# Editing a nanobody against a baseplate protein

The target is a baseplate protein, or possibly a single domain of one, and the binder is a nanobody, a lone antibody variable domain.

Target sequence: MSEYEEDVKDAIWIVLSTAKGERVMRPDFGCGISDFVFAYINTSTLTLIESTVREALTRWEPRIDLMAVKVSTEQISEGKLSISIDYRVRRTNNQFNLVYPFYLTEGE

Starting nanobody: QVQLQESGGGLVQPGGSLRLSCAASGDTSSIYREGWYRQSPGKQRELVATIFDGIATSHVYSVKGRFTISRENAKNAWYLQMNSLKPEDTGVYYCHARDRSRRSSWGQGTQVTVSS

Modelled complex:
């Protein structure tokens, strides 16, 4: 396993977990997914979440090809969405899946 | 310093299941990323699964849907549930932790053999 692929994974995690405006020196860096906290979930909202994630990774992580971004609603009754991202590291041609949980109500 | 100890490896038939455990001790408060790696004979060690900050998980695509990484914060432990095992999953599995100062800790490894 190369450190290159680990660095790519760390960068994806950082992009997804950083809200836009959170970094003073780069306020447009990150992902706008925090805008969906408290949102009502329907087909339109799910499509926006997917495109928000795709836009952020396309902009901020050029070392990957995004294969799929899907939002699972299997745990929606618990207030949880699972964002599944399939990607390929361009340089190594290895494929990975990353699952990022997103909670619709943040209190803790 | 962080010390890691794997357990749960063994011999299993194709299609079977194993659950690997990693116990962490020492100064675990700054651990950012926990994971599992494996090394098959004649190959380089590869990343199998990762947990980031106890929140997001990542898996190498070849194990997607078959392996699940999980963490138990109260015990400073993380696990790899390995289902639908295939002969190509055979190898030595190592647990790994990385802290926010980019220091890595490794376990000694546990053998997983998938053979009929």
């Amino acid at each position: 396993m190369s450190e290159y692929e680990e660095d790519v994974k760390d960068a994806i995690w950082i992009v997804l977990s950083t809200a836009k405006g959170e970094r003073v020196m780069r306020p447009d860096f990150g992902c706008g997914i925090s805008d969906f906290v408290f949102a009502y979930i329907n087909t339109s909202t799910l499509t926006l979440i997917e495109s928000t994630v795709r836009e952020a990774l396309t902009r901020w992580e050029p070392r990957i090809d995004l294969m799929a971004v899907k939002v699972s609603t299997e745990q929606i009754s618990e207030g949880k969405l699972s964002i599944s991202i399939d990607y390929r590291v361009r340089r190594t041609n290895n494929q990975f899946n990353l699952v990022y949980p997103f909670y619709l109500t943040e209190g803790e | 310093q962080v010390q890691l100890q794997e357990s749960g490896g063994g011999l299993v038939q194709p299609g079977g299941s194993l659950r690997l455990s990693c116990a962490a001790s020492g100064d675990t408060s700054s651990i950012y990323r926990e994971g599992w790696y494996r090394q098959s004979p004649g190959k380089q060690r590869e990343l199998v699964a990762t947990i980031f900050d106890g929140i997001a998980t990542s898996h190498v695509y070849s194990v997607k849907g078959r392996f699940t990484i999980s963490r138990e914060n109260a015990k400073n432990a993380w696990y790899l549930q390995m289902n639908s095992l295939k002969p190509e999953d055979t190898g030595v599995y190592y647990c790994h932790a990385r802290d926010r100062s980019r220091r890595s800790s490794w376990g000694q490894g546990t053998q997983v053999t998938v053979s009929s």

The site has two parts. A helical stretch of the target presents the acidic E3, E6, D7 and D10 alongside K9 and W13, close to the terminal M1. Neighboring strands contribute D86, Y87 and the run from Q95 to P101. Residues are numbered sequentially along each chain, not by an antibody scheme.

In the starting design, the nanobody's CDR1 loop meets the helical stretch, CDR2 bridges both parts, and framework residues add contacts on either side. Every structure and every effect on binding here is a computational prediction, not an experimental measurement. Each step edits the running best and is compared with it.

## Step 1: Y32Q

Y32Q ranks far lower. The binder's Y32, in CDR1, only grazes target D10, yet with glutamine there the calculation finds no reliable placement for the nanobody. So light a contact does not explain the loss, though the ring may help shape the loop. The starting design remains the running best.

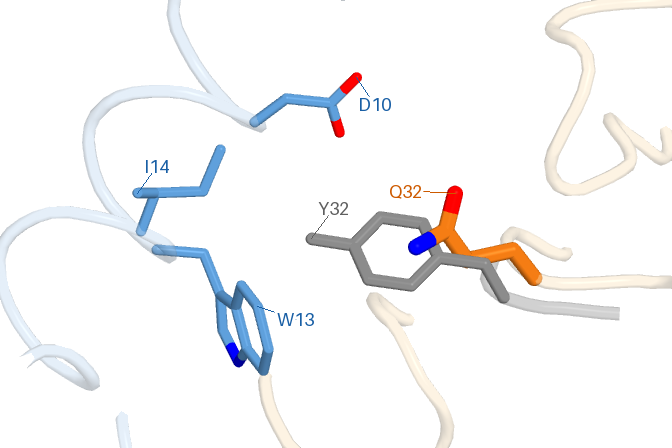
Y32Q beside target D10, W13 and I14, with the old side chain in gray, the new one in orange and target residues in blue. These views use one predicted model apiece and draw its polar contacts as dashes; the description keeps to bonds found in a majority of the models.

## Step 2: R100L

R100L leaves the ranking about level. Neither arginine nor leucine at this CDR3 position keeps in contact with the target, which probably explains the indifference. Binder F52 picks up a contact with target D10, but the edit is not kept.

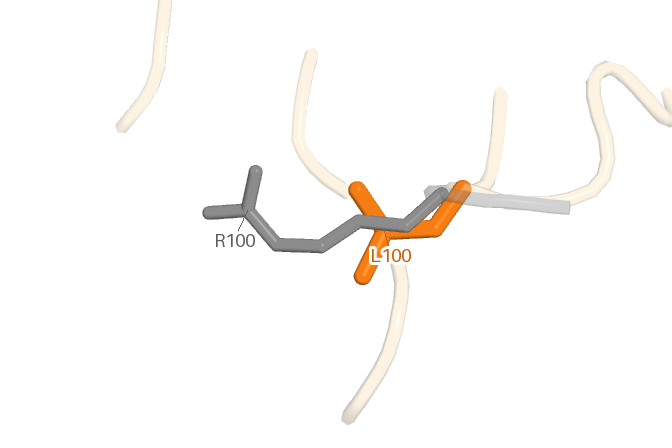
R100L, with no target residue near enough to be drawn.

## Step 3: R33K and E34D

With R33K and E34D together, the modelled interaction gets stronger. In CDR1, lysine preserves the arginine's salt bridges to target E6 and D10 and its hydrogen bond to the E6 backbone, while giving up the packing against E6. Position 34 has no lasting target contact before or after.

Elsewhere, binder Y32 settles against target D10, and binder R98 forms a salt bridge with target E3. The shorter side chains may let the loops fit the acidic helix better, but neither edit can be credited alone. Both enter the running best.

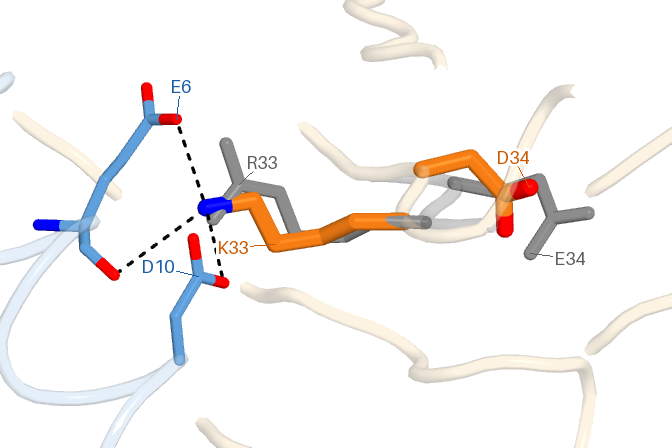
R33K and E34D, shown with target E6 and D10.

## Step 4: F52N

The calculation strongly disfavors F52N. The CDR2 phenylalanine lies against target K9, D10 and W13, and asparagine leaves the complex without a dependable model. A small polar amide probably cannot replace a broad ring against tryptophan and the hydrocarbon stem of lysine. F52 stays.

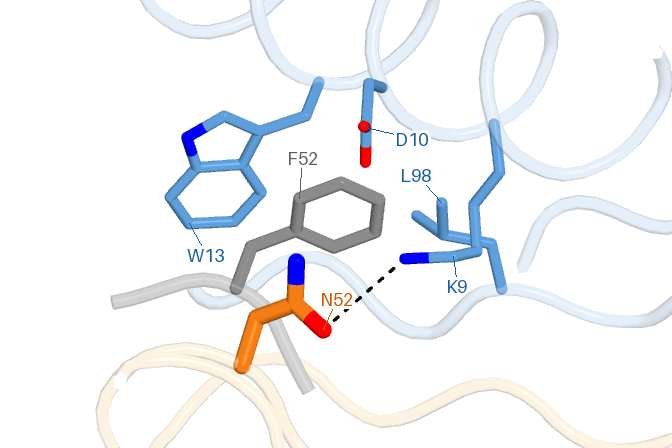
F52N among target K9, D10, W13 and L98.

## Step 5: T57S

T57S ranks much lower, although it removes only a methyl group. Binder T57, in CDR2, makes a backbone-to-backbone hydrogen bond with target V99, and the serine variant cannot be placed with confidence. Serine has the same backbone, so the contact alone does not explain this. Threonine's branched side chain may help hold the extended shape needed for strand pairing, and it is retained.

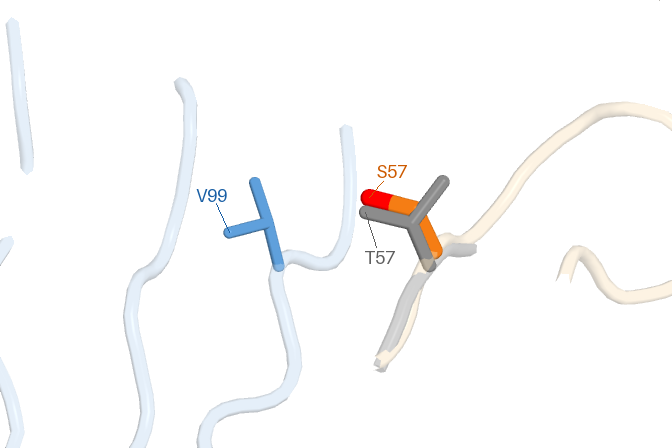
T57S next to target V99.

## Step 6: A56S

A56S makes the modelled interaction much weaker. The CDR2 alanine nestles against target W13 and Y100. Serine trades those contacts for a hydrogen bond to the backbone of target V99, while binder R98 gains a salt bridge to target D7. The new polar bonds apparently do not make up for disturbing a snug nonpolar contact, and the edit is dropped.

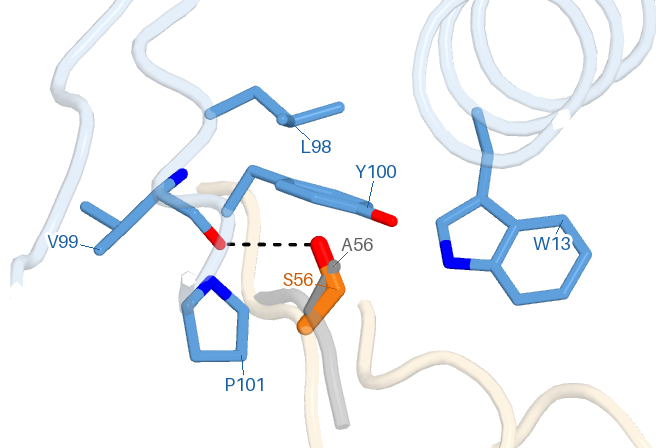
A56S with target W13 and the stretch from L98 to P101.

## Step 7: Y32H

Y32H is heavily disfavored by the calculation. In the running best, binder Y32 both touches target D10 and hydrogen-bonds to it. Histidine holds no stable contact, and binder S58 also loses its hydrogen bond to target K9. A ring alone seems insufficient, perhaps because tyrosine's length and hydroxyl are needed to reach the aspartate. Y32 stays.

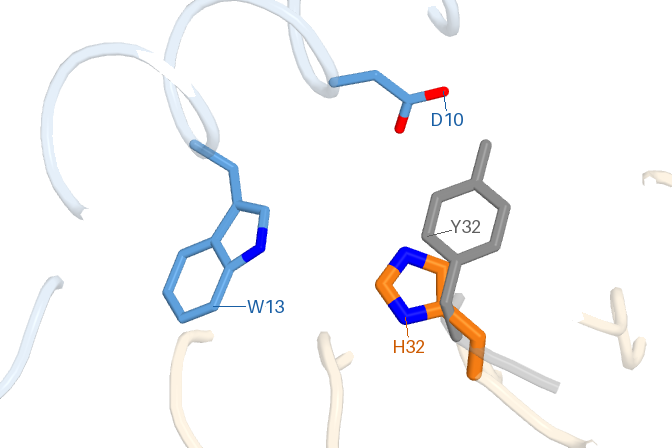
Y32H near target D10 and W13.

## Step 8: T57W

With T57W, the design ranks far lower. It yields no trustworthy arrangement of the complex, so the backbone bond to target V99 can no longer be assessed. Both a smaller and a much larger side chain have now cost heavily, consistent with threonine's particular shape supporting this strand. The running best is unchanged.

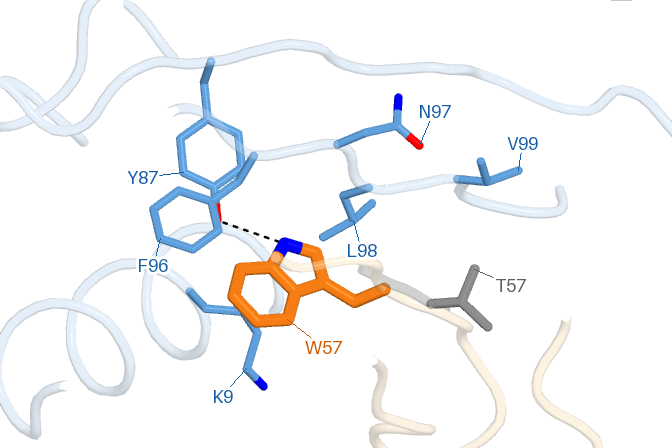
T57W with target K9, Y87 and the stretch from F96 to V99.

## Step 9: I55G

The calculation favors I55G. Isoleucine in CDR2 rests against target W13 and P101, whereas glycine only brushes V99 and P101. The neighbors rearrange: binder Y32 now reaches target W13, and binder T50 touches and hydrogen-bonds to target K9. Binder L47 loses its contact with K9, and binder A56 its contact with W13.

Removing a side chain may give the loop room or flexibility to seat differently, which shows why an edit must be judged across the whole interface. G55 joins the running best.

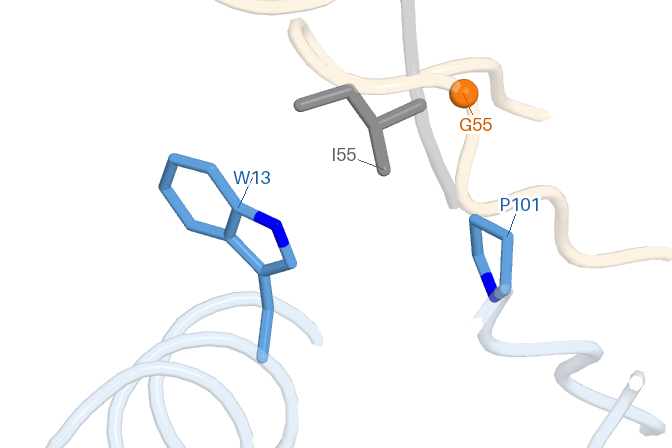
I55G beside target W13 and P101.

## Step 10: S58G

S58G makes no appreciable difference to the ranking. Binder S58, in CDR2, hydrogen-bonds to target K9 and the N97 backbone and touches K9 and L98. Glycine retains only faint contact with N97 and L98. The serine's hydrogen bonds therefore seem to add little net benefit, perhaps because water could satisfy the same groups. The edit is not carried forward.

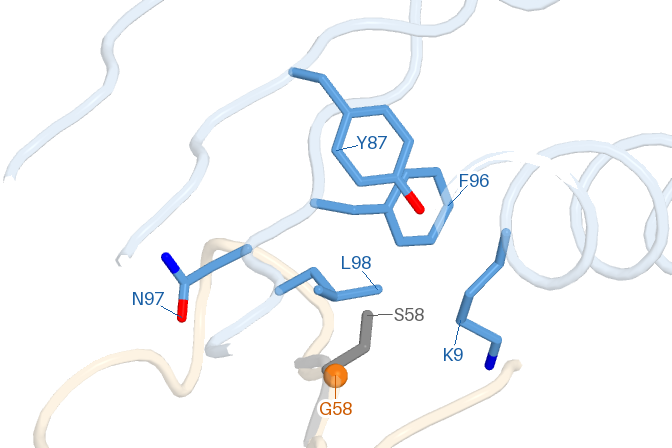
S58G with target K9, Y87, F96, N97 and L98.

## Step 11: A56W

A56W ranks lower. Binder A56 now touches only target Y100, while tryptophan spreads across W13, L16, L98, Y100 and P101. The wider contact brings no advantage, possibly because the bulky ring strains the fit of CDR2. Taken with the serine result, this suggests a position suited to something both small and nonpolar, and alanine stays.

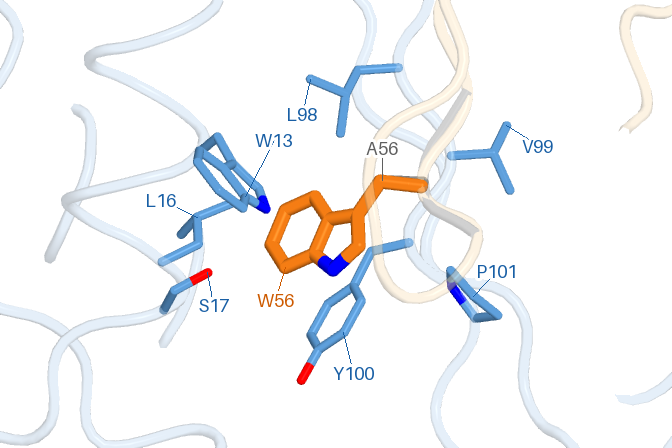
A56W surrounded by target W13, L16, L98, Y100 and P101.

## Step 12: F52R

The modelled interaction weakens sharply with F52R. Arginine forms a salt bridge with target D10 and still touches W13, but gives up phenylalanine's contact with K9. Binder Y32 loses its hold on target D10 and W13, and binder K33 ends up near the like-charged target K9. New framework contacts with target M1 and M67 do not compensate.

As with asparagine, the likely lesson is that this spot needs a flat nonpolar surface, even with an acid nearby. F52 is retained.

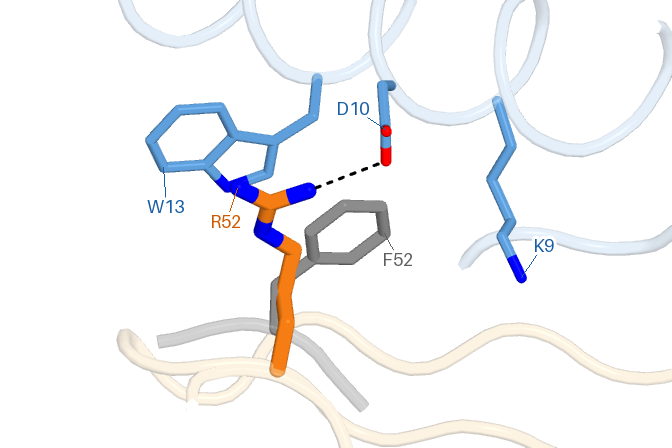
F52R facing target K9, D10 and W13.

## Step 13: Y32R and H59I

Together, Y32R and H59I are disfavored by the calculation. Arginine keeps none of the tyrosine's contacts with target D10 and W13, and binder R102 loses its salt bridge to D10. In CDR2, isoleucine maintains the histidine's backbone hydrogen bond with target N97. Earlier steps make position 32 the likelier cause, but this pair does not isolate it. Neither edit is kept.

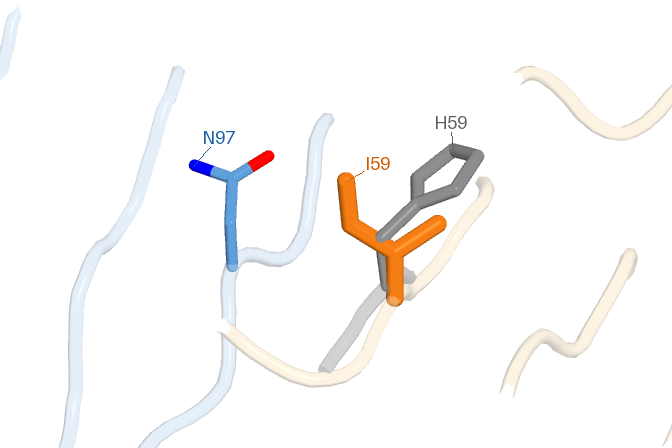
H59I, one of the two edits, beside target N97.

## Step 14: Y32L and S58Y

The combination of Y32L and S58Y ranks far lower. Leucine at 32 loses touch with target D10 and W13, and the salt bridge from binder R102 to D10 again disappears. Tyrosine at 58 contacts target K9, Y87 and L98 and hydrogen-bonds to the K9 backbone, replacing the serine's bonds. Binder K33 also sits close to the positive charge of target K9.

Losing Y32 could account for the drop, so the effect of tyrosine at 58 remains unresolved. Both edits are dropped.

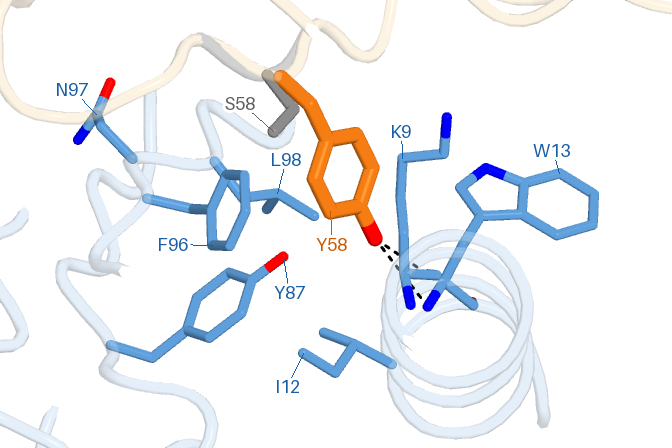
S58Y, one edit of the pair, with target K9, W13, Y87, F96 and L98.

## Step 15: K33I and S58A

K33I with S58A ranks about the same as the running best. Isoleucine gives up the salt bridges to target E6 and D10, and binder Y32 and F52 also lose contact with D10. Binder R98, however, gains a salt bridge to D10, at the price of approaching target K9. Alanine at 58 still touches target K9 and L98, without hydrogen bonds.

R98 may partly stand in for the lysine, or the two edits may offset each other. Neither is adopted.

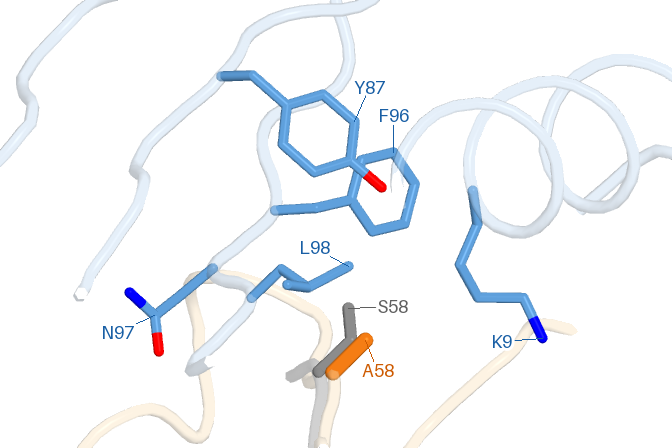
S58A, one edit of the pair, near target K9, Y87, F96, N97 and L98.

## Step 16: R102K

R102K leaves the modelled interaction essentially unchanged. The CDR3 arginine forms salt bridges with target D7 and D10, whereas lysine has no persistent partner. These bridges appear dispensable, perhaps because exposed charges interact nearly as well with water. The running best keeps R102.

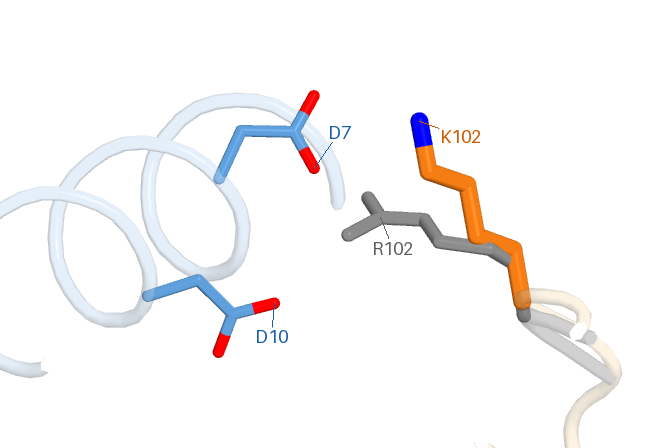
R102K near target D7 and D10.

## Step 17: S58L

S58L ranks higher. Leucine gives up the serine's hydrogen bonds, keeps its contacts with target K9 and L98, and extends to Y87 and F96. Binder K33 now lies against target K9 despite their like charges, and framework R45 gains a backbone hydrogen bond with target M1.

Leucine plausibly fills a nonpolar hollow between helix and strands that glycine, alanine and serine are too short to fill. It enters the running best.

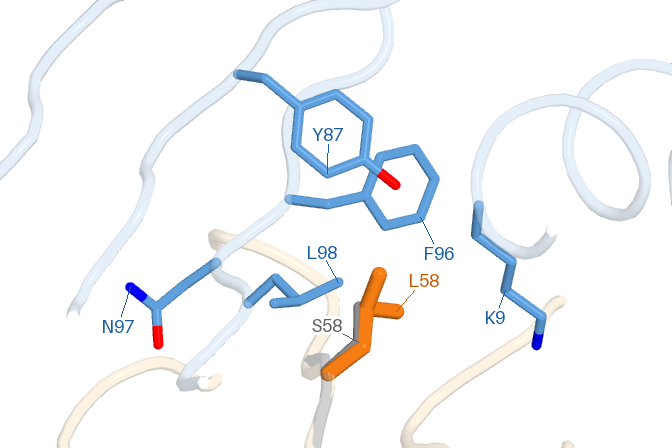
S58L amid target K9, Y87, F96, N97 and L98.

## The resulting design

The best design overall carries R33K, E34D, I55G and S58L. It ranks far above the start, and its interface is predicted with confidence.

Final nanobody: QVQLQESGGGLVQPGGSLRLSCAASGDTSSIYKDGWYRQSPGKQRELVATIFDGGATLHVYSVKGRFTISRENAKNAWYLQMNSLKPEDTGVYYCHARDRSRRSSWGQGTQVTVSS

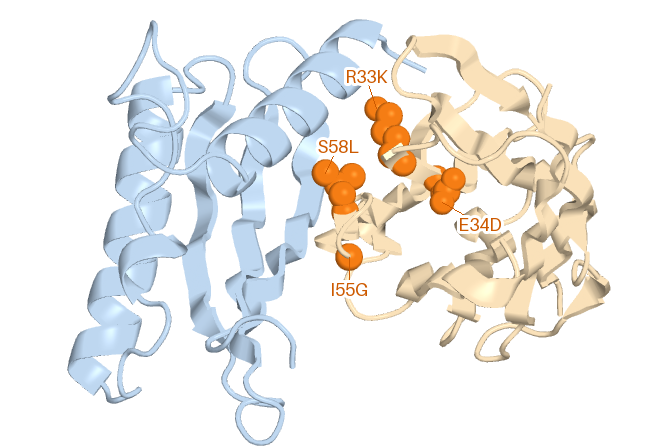
The whole final complex, with the target in pale blue, the binder in pale orange and the side chains that differ from the start as orange spheres.

## What this target wants from a binder

Against the target's helix, the predictions favor aromatic side chains: tyrosine at binder position 32 for D10 and W13, and phenylalanine at 52 for K9, D10 and W13. Binder K33, R98 and R102 complement the helix's acids, although individual salt bridges appear replaceable.

Along the target's strands, the models show backbone pairing from binder T57, H59 and Y61 to V99, N97 and Q95. Binder V60 and K64 add contacts with target F96 and D86, though neither was varied. In CDR2, the calculation favors glycine at 55, a small nonpolar alanine at 56, threonine at 57 and a hydrophobic leucine at 58.

The predictions argue against replacing Y32 or T57, putting a polar or charged side chain at 52, and adding polarity or bulk at 56. They favor a close nonpolar fit around the paired strands over simply adding hydrogen bonds or salt bridges.